Changing a nanobody against an IS110 family transposase

The target is an IS110 family transposase from Bacillota, possibly just one domain of it.

Target sequence: MVKRGSSQLRYTLINCCLPLIRFDMTFAAYYAKKRGEGKPHRVAITHVAKKLIRVIYALEKQDIDFNAQKFR

Starting nanobody, numbered sequentially along the chain: QVQLQESGGGLVQAGGSLRLSCAASGSTSSIFSNGWYRQAPGKEREQVAGIDDDGYTAYADSVKGRFTISRDNDTVYLQMNSLKPEDTAVYYCAAYGVSRRSGSLLVIYWGQGTQVTVSS

In silico complex, binder last:
């Protein structure tokens, strides 16, 4: 079971960013901006993932305990 | 669930302006990005503007300088200036969110669409 706030959650958020930067204009533009600043790919992806952390945290605070197996 | 309702579409002369609105209701705290898409007859749906939680915006090259996306709480706007006949399309608002019920965590919510017609 994946626990909230673990390294597994952070890893999952980073892996969700790849589809977003391909298909969502805002995330693609933000990623490109970070690469244009000289950031390597993994660092640019981390910056994109930070945009999701607040939303994930808010969802977990409002919904059922995220430690339950209902979320993947 | 999130429900999106567009308004503000219509018929306008080339060079004119329209402002589209998209009101969100339901579990809106799970939304982390909003966008406007359009689909002209015989073409694929394309994103024209986006805005994230931090207010960072992005635009398609075809609308840069003419369209402005903004957000006020649960309502997203698209100000469309200097409209051209090629902007004629059904415009859809969209919201990207996270869901406990999704296998991939990511979901996209769509509105019903609003017609924008630009005539010369």
């Amino acid at each position: 079971m994946v626990k909230r706030g673990s390294s597994q959650l952070r890893y999952t958020l980073i892996n969700c960013c790849l589809p977003l930067i391909r298909f969502d204009m805002t995330f693609a533009a933000y990623y490109a901006k970070k690469r244009g600043e000289g950031k390597p790919h993994r660092v640019a992806i981390t910056h994109v993932a930070k945009k999701l952390i607040r939303v994930i945290y808010a969802l977990e605070k409002q919904d059922i305990d995220f430690n339950a197996q209902k979320f993947r | 669930q999130v429900q999106l309702q567009e308004s503000g579409g219509g018929l306008v002369q080339a060079g004119g302006s329209l402002r589209l609105s998209c009101a969100a209701s339901g579990s809106t705290s799970s939304i982390f990005s909003n966008g406007w898409y359009r689909q002209a007859p015989g073409k694929e749906r394309e994103q024209v503007a986006g805005i994230d939680d931090d207010g960072y915006t992005a635009y398609a090259d075809s609308v840069k300088g003419r369209f402005t996306i903004s957000r006020d709480n649960d309502t997203v706007y698209l100000q469309m200036n200097s409209l051209k006949p090629e902007d004629t399309a059904v415009y859809y608002c969209a919201a990207y969110g996270v869901s406990r019920r999704s296998g991939s965590l990511l979901v996209i919510y769509w509105g019903q669409g609003t017609q924008v017609t630009v005539s010369s």

All structures and effects described here come from computation, and none was measured by experiment.

The first step changes the binder's Ser30 to Thr in CDR1, where the serine grazes target Val55. The change is predicted to enhance affinity, and the variant becomes the reference. Threonine also brushes target Gln62, and the backbones of binder Ser29 and Ile31 gain hydrogen bonds to target Arg54, although binder Tyr96 leaves target Leu20. The added methyl group may help settle the loop against the helix.

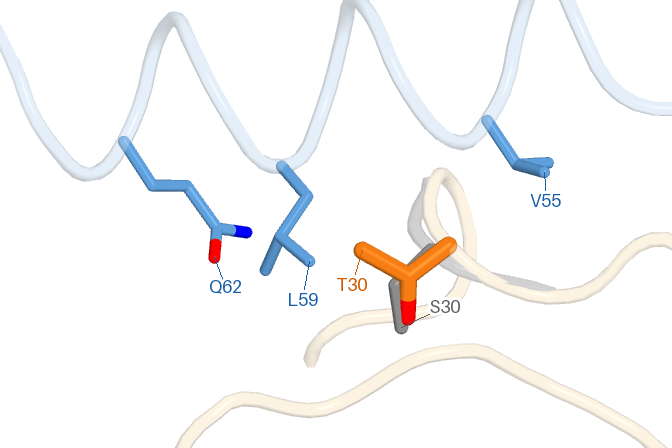
Ser30 to Thr near target Val55, Leu59 and Gln62, with the old side chain gray, the new one orange and target residues blue. In every panel, a dashed line is a polar contact in that particular model; the discussion ignores those that don't recur across predictions.

The next step pairs Ser29 to Phe with Leu105 to Gly. The serine's backbone bonds to target Arg54, and the CDR3 leucine rests against target Cys16. Per the model, the pair probably impairs recognition of the target, and it is dropped. Phe29 only skims target Ala58, and Gly105 makes no lasting contact. Either loss could be responsible.

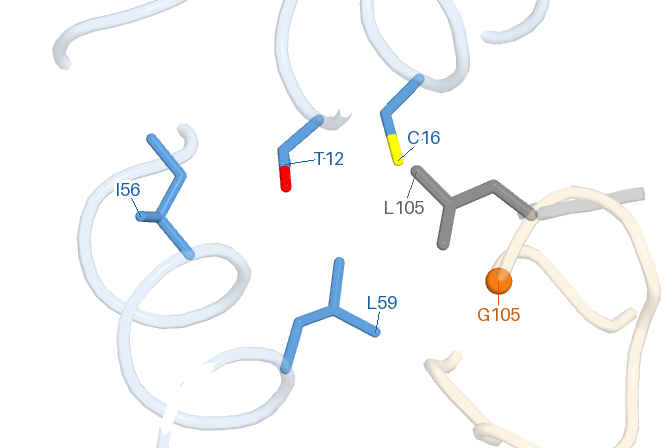
Leu105 to Gly beside target Thr12, Cys16, Ile56 and Leu59.

In CDR2, Tyr56 to Trp comes with Tyr59 to Phe. Binder Tyr56 lies against target Ala29, Tyr30 and Lys33, while Tyr59 grazes target Met25. All told, this variant is expected to bind about as well as the reference, which stays. Trp56 keeps the tyrosine's partners and adds a hydrogen bond to the backbone of target Thr26, but binder Ser33 loses its bonds to target Asp24 and Thr26. Phe59 remains peripheral. Gains and losses may cancel.

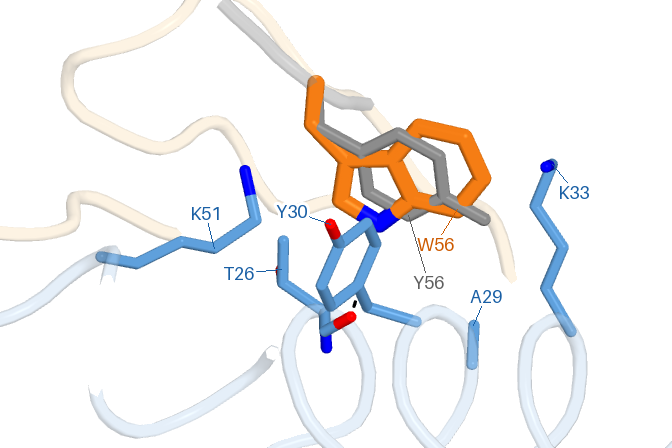
Tyr56 to Trp among target Thr26, Ala29, Tyr30 and Lys33.

Tyr56 to Ser puts a small polar group in place of that same ring. Applied to this binder, it is predicted to be detrimental to binding and is not kept. Serine just reaches target Thr26, leaving Ala29, Tyr30 and Lys33 behind. Alongside the tryptophan result, this suggests that the patch needs a broad side chain to cover it.

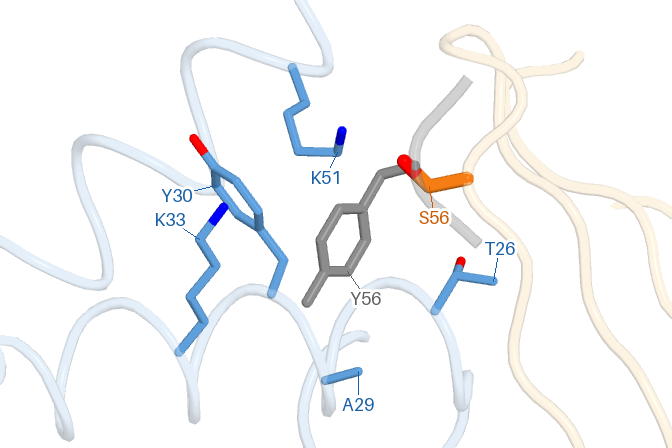
Tyr56 to Ser near target Thr26, Ala29, Tyr30 and Lys33.

Leu106 to Phe alters a CDR3 residue nestled against target Cys16, Pro19 and Leu20. With this change, predicted affinity falls, so leucine stays. The ring retains target Cys16 and Leu20 but exchanges Pro19 for Leu13. Both side chains are hydrophobic, so the difference probably lies in shape, with branched leucine fitting better than a flat ring.

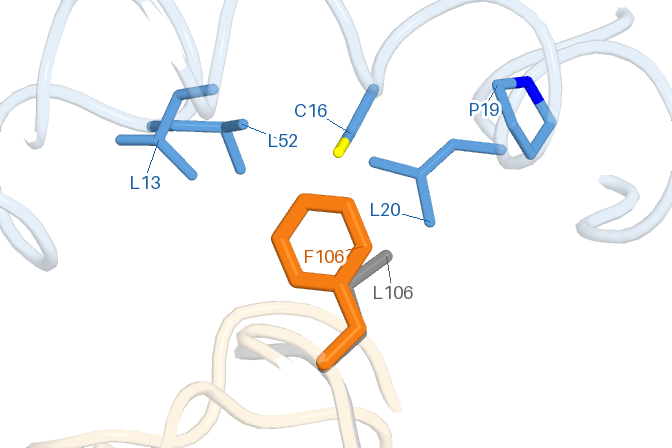
Leu106 to Phe beside target Leu13, Cys16, Pro19 and Leu20.

Ser29 to Tyr returns to the CDR1 residue whose backbone bonds to target Arg54. The model marks it as affinity-reducing, and it is set aside. Tyrosine leans against target Leu59 and Gln62, but the backbone bond is gone. A bulky side chain may shift the loop at a cost that its new packing cannot repay.

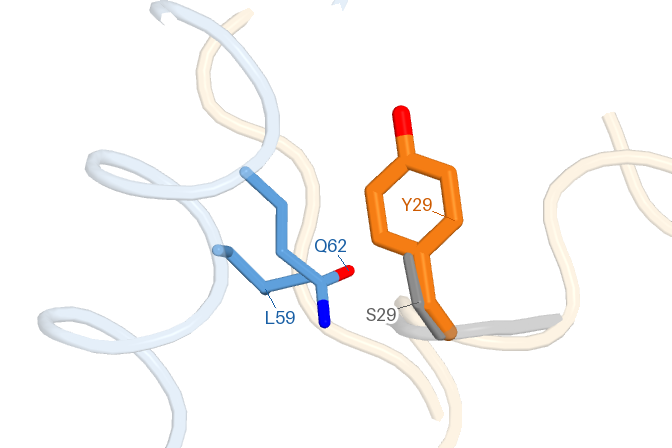
Ser29 to Tyr near target Leu59 and Gln62, with the old binder laid onto the new pose.

Ala58 to Val enlarges a CDR2 residue that sits against target Met25 and Thr26. In the model, this probably impairs recognition, and alanine is retained. Valine touches the same residues, but binder Ser33 loses its hydrogen bonds to target Asp24 and Thr26, and binder Tyr56 leaves target Lys33. The extra bulk seems to disturb the neighboring fit.

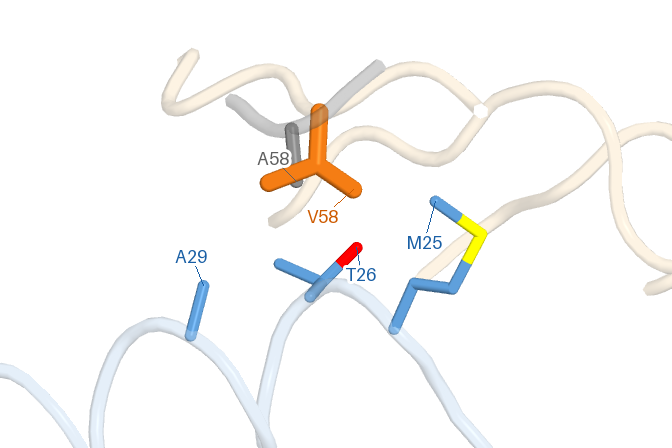
Ala58 to Val beside target Met25, Thr26 and Ala29.

Ser29 to Ile and Ala58 to Leu are then combined, replacing the binder residues that contact target Arg54 and the Met25 and Thr26 patch, respectively. Overall, the variant is predicted to bind far more weakly and is discarded. The model cannot place it reliably, so its contacts offer no explanation. Enlarging either position was already unfavorable, but their shares here are unknown.

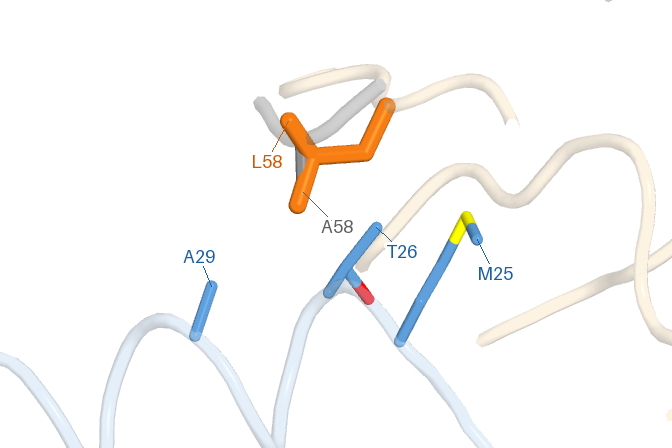
Ala58 to Leu near target Met25, Thr26 and Ala29.

Tyr96 to Trp changes a CDR3 residue that lies against target Asp24 and hydrogen-bonds to the backbone of target Phe23. It is predicted to be beneficial for binding, and the new reference carries Thr30 and Trp96. Tryptophan reaches target Leu20 and hydrogen-bonds to Asp24, as does the binder's framework Gln47, while binder Ser33 loses its bonds to target Asp24 and Thr26. An indole offers both a wide nonpolar face and an NH donor, which plausibly suits a leucine next to an aspartate.

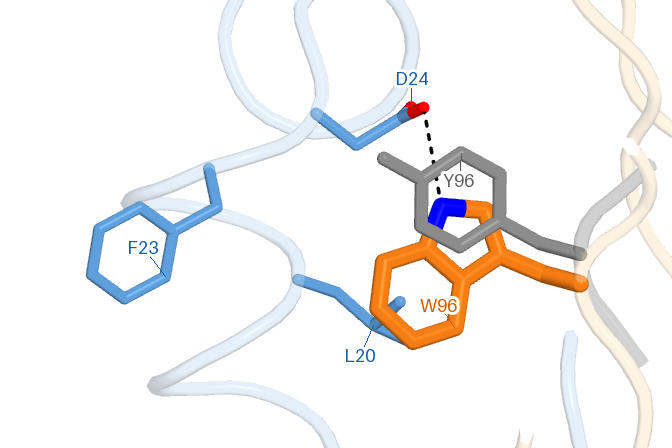
Tyr96 to Trp among target Leu20, Phe23 and Asp24.

Gly50 to Ser adds a side chain where CDR2 lightly touches target Met25 and Thr26. With it, computed affinity falls sharply, so glycine stays. Serine hydrogen-bonds to target Asp24 and Thr26, yet binder Tyr56 loses target Ala29 and Tyr30, and binder Asp52 loses its packing against target Lys51. There may be too little room for a side chain, even one that makes new bonds.

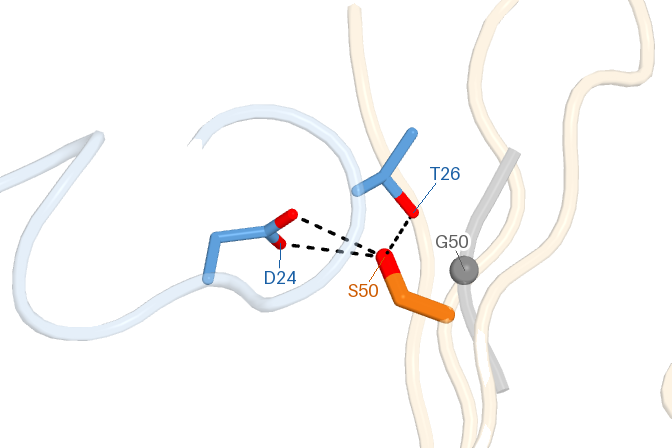
Gly50 to Ser beside target Asp24 and Thr26.

Leu105 to Phe replaces a residue that, in the present reference, only brushes target Thr12, Ile56 and Leu59. The prediction is affinity-neutral, and the reference is unchanged. The ring settles against target Thr12, suggesting a loosely fitted site that accepts either hydrophobic shape.

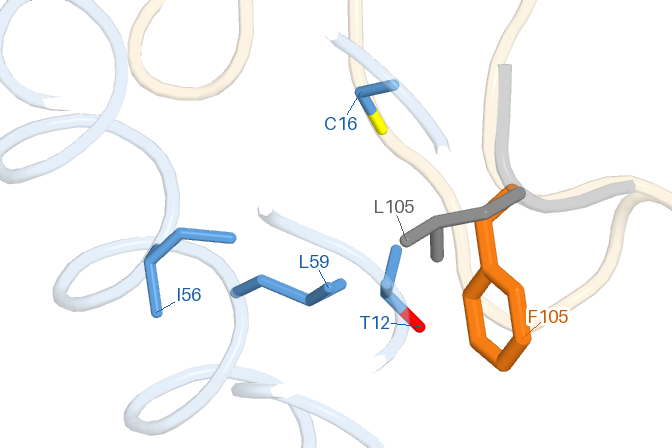
Leu105 to Phe near target Thr12, Cys16, Ile56 and Leu59.

Ser29 to Ile now accompanies Asp52 to Asn. The serine hydrogen-bonds to target Arg54 and Gln62, while the CDR2 aspartate touches target Thr26 and forms a salt bridge with target Lys51. Per the model, the pair probably impairs recognition severely, and neither change is kept. Ile29 trades its bonds for contact with target Leu59. Neutral Asn52 bonds to target Thr26 and touches Phe27, but cannot form the salt bridge. Lost charge pairing is a plausible cause, though this step does not isolate it.

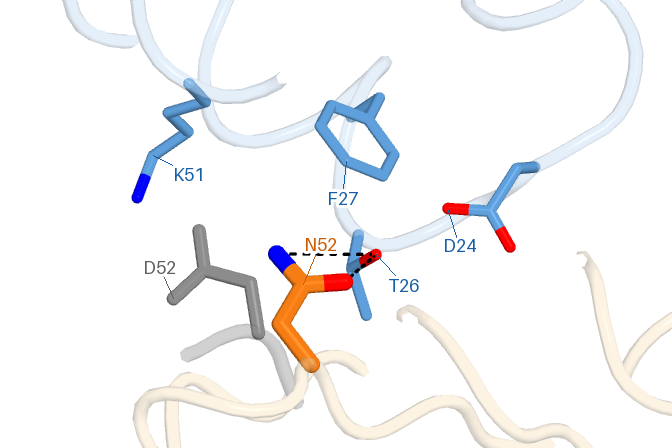
Asp52 to Asn among target Asp24, Thr26, Phe27 and Lys51.

In CDR1, Phe32 to Ala is combined with Ser33 to Thr. The phenylalanine fills a hydrophobic patch of target Leu20, Phe27, Leu52 and Val55, and the serine touches target Phe27. All told, the variant is predicted to bind more strongly, and both changes join the reference. Ala32 hardly reaches the patch, but Thr33 lies against target Phe27 and hydrogen-bonds to Asp24, a bond that Trp96 gives up. Binder Thr30 meets target Ala58, and the backbones of binder Gly50 and Ile51 bond to target Thr26. The loops may seat more closely, though neither change can be credited alone.

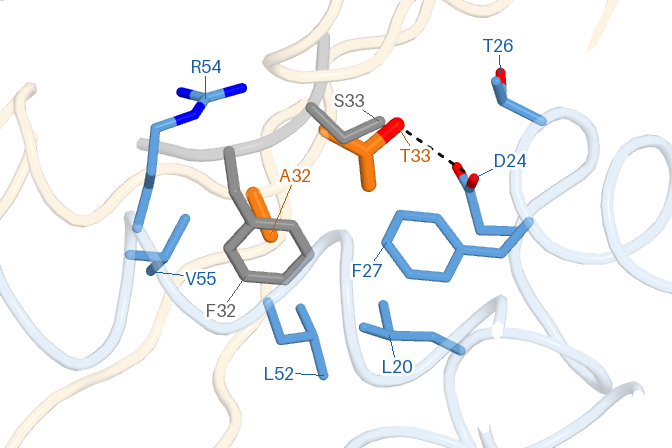
Phe32 to Ala and Ser33 to Thr near target Leu20, Asp24, Phe27, Leu52 and Val55.

Tyr56 to Asp is then made together with Ala58 to Val. The ring covers target Ala29, Tyr30 and Lys33, and the alanine touches target Met25. Applied together, the changes are predicted to harm binding and are dropped. Asp56 gains a salt bridge to target Lys51 but abandons the ring's contacts, while Val58 adds target Thr26 and binder Gly50 loses its bond there. The result fits the earlier costs of shrinking position 56 and enlarging position 58.

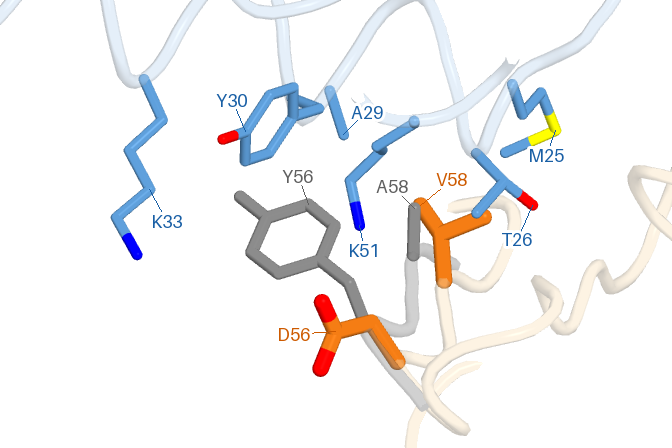
Tyr56 to Asp and Ala58 to Val near target Met25, Thr26, Tyr30, Lys33 and Lys51.

Ala32 to Leu restores bulk where alanine skims target Phe27, Leu52 and Val55. With leucine, predicted affinity falls, and alanine stays. Leucine engages those residues and target Leu20, much as phenylalanine did, but binder Thr30 loses target Ala58. Filling this patch may hold the rest of CDR1 away from the helix.

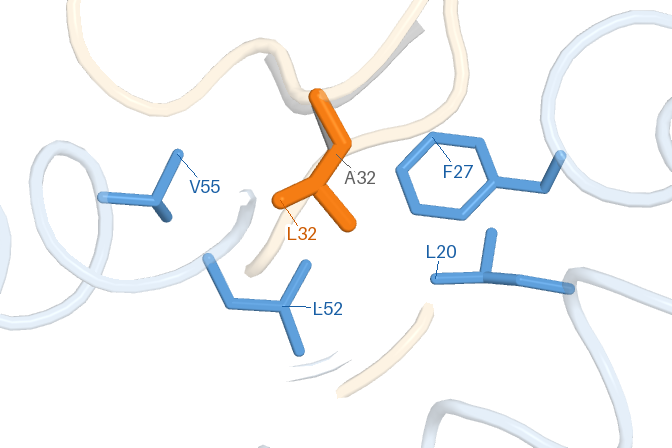
Ala32 to Leu among target Leu20, Phe27, Leu52 and Val55.

Ser29 to Phe is paired with Thr30 to Tyr. The serine now grazes target Val55 and Ala58, and the threonine rests against that alanine. The model marks the pair as strongly affinity-reducing, and it is discarded. Binder Tyr30 spreads over target Arg54, Val55 and Ala58, while Phe29 just reaches target Gln62. Farther away, binder Gly50 loses its bond to target Thr26 and binder Leu106 leaves target Pro19, suggesting that the rings together shift the whole fit.

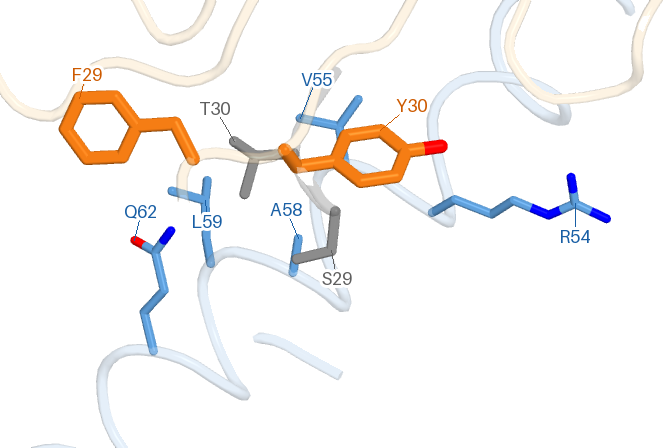
Ser29 to Phe and Thr30 to Tyr beside target Arg54, Val55, Ala58 and Gln62.

The best design overall carries Ser30 to Thr, Phe32 to Ala, Ser33 to Thr and Tyr96 to Trp. It is predicted to bind far better than the starting nanobody, with moderate confidence in the modelled interface.

Its sequence is: QVQLQESGGGLVQAGGSLRLSCAASGSTSTIATNGWYRQAPGKEREQVAGIDDDGYTAYADSVKGRFTISRDNDTVYLQMNSLKPEDTAVYYCAAWGVSRRSGSLLVIYWGQGTQVTVSS

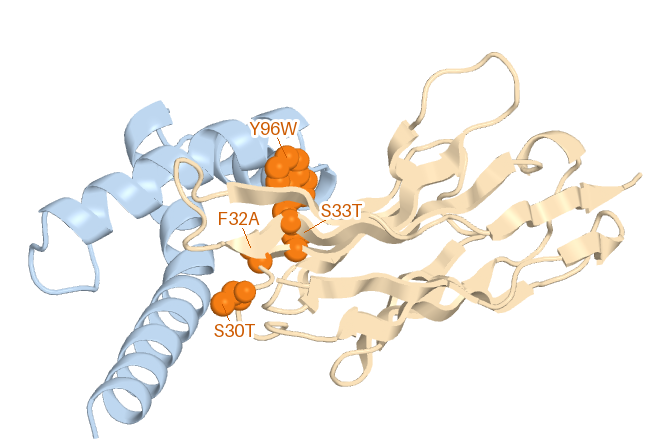
The final complex, with the target pale blue, the binder pale orange and side chains that differ from the start as orange spheres.

Against this target, the predictions favor a compact CDR1, with serine at binder position 29, threonine at 30 and 33, and alanine at 32. In CDR2 they favor Gly50 and Ala58 close to target Met25 and Thr26, and an aromatic ring at 56 over target Ala29, Tyr30 and Lys33. Binder Asp52 and Asp54 pair with target Lys51, and Asp53 with target Arg54, although none of these acids was changed alone.

In CDR3, the predictions favor tryptophan at 96 against target Leu20, Phe23 and Asp24, leucine at 106, and either leucine or phenylalanine at 105. The untested binder residues Val98 and Arg100 cover target Val55, Ile56 and Leu59, with the arginine also pairing with target Asp63. The changes to avoid, by these predictions, are added bulk at binder positions 29, 32, 50 and 58, loss of the ring at 56, phenylalanine at 106 and, less certainly, loss of the charge at 52.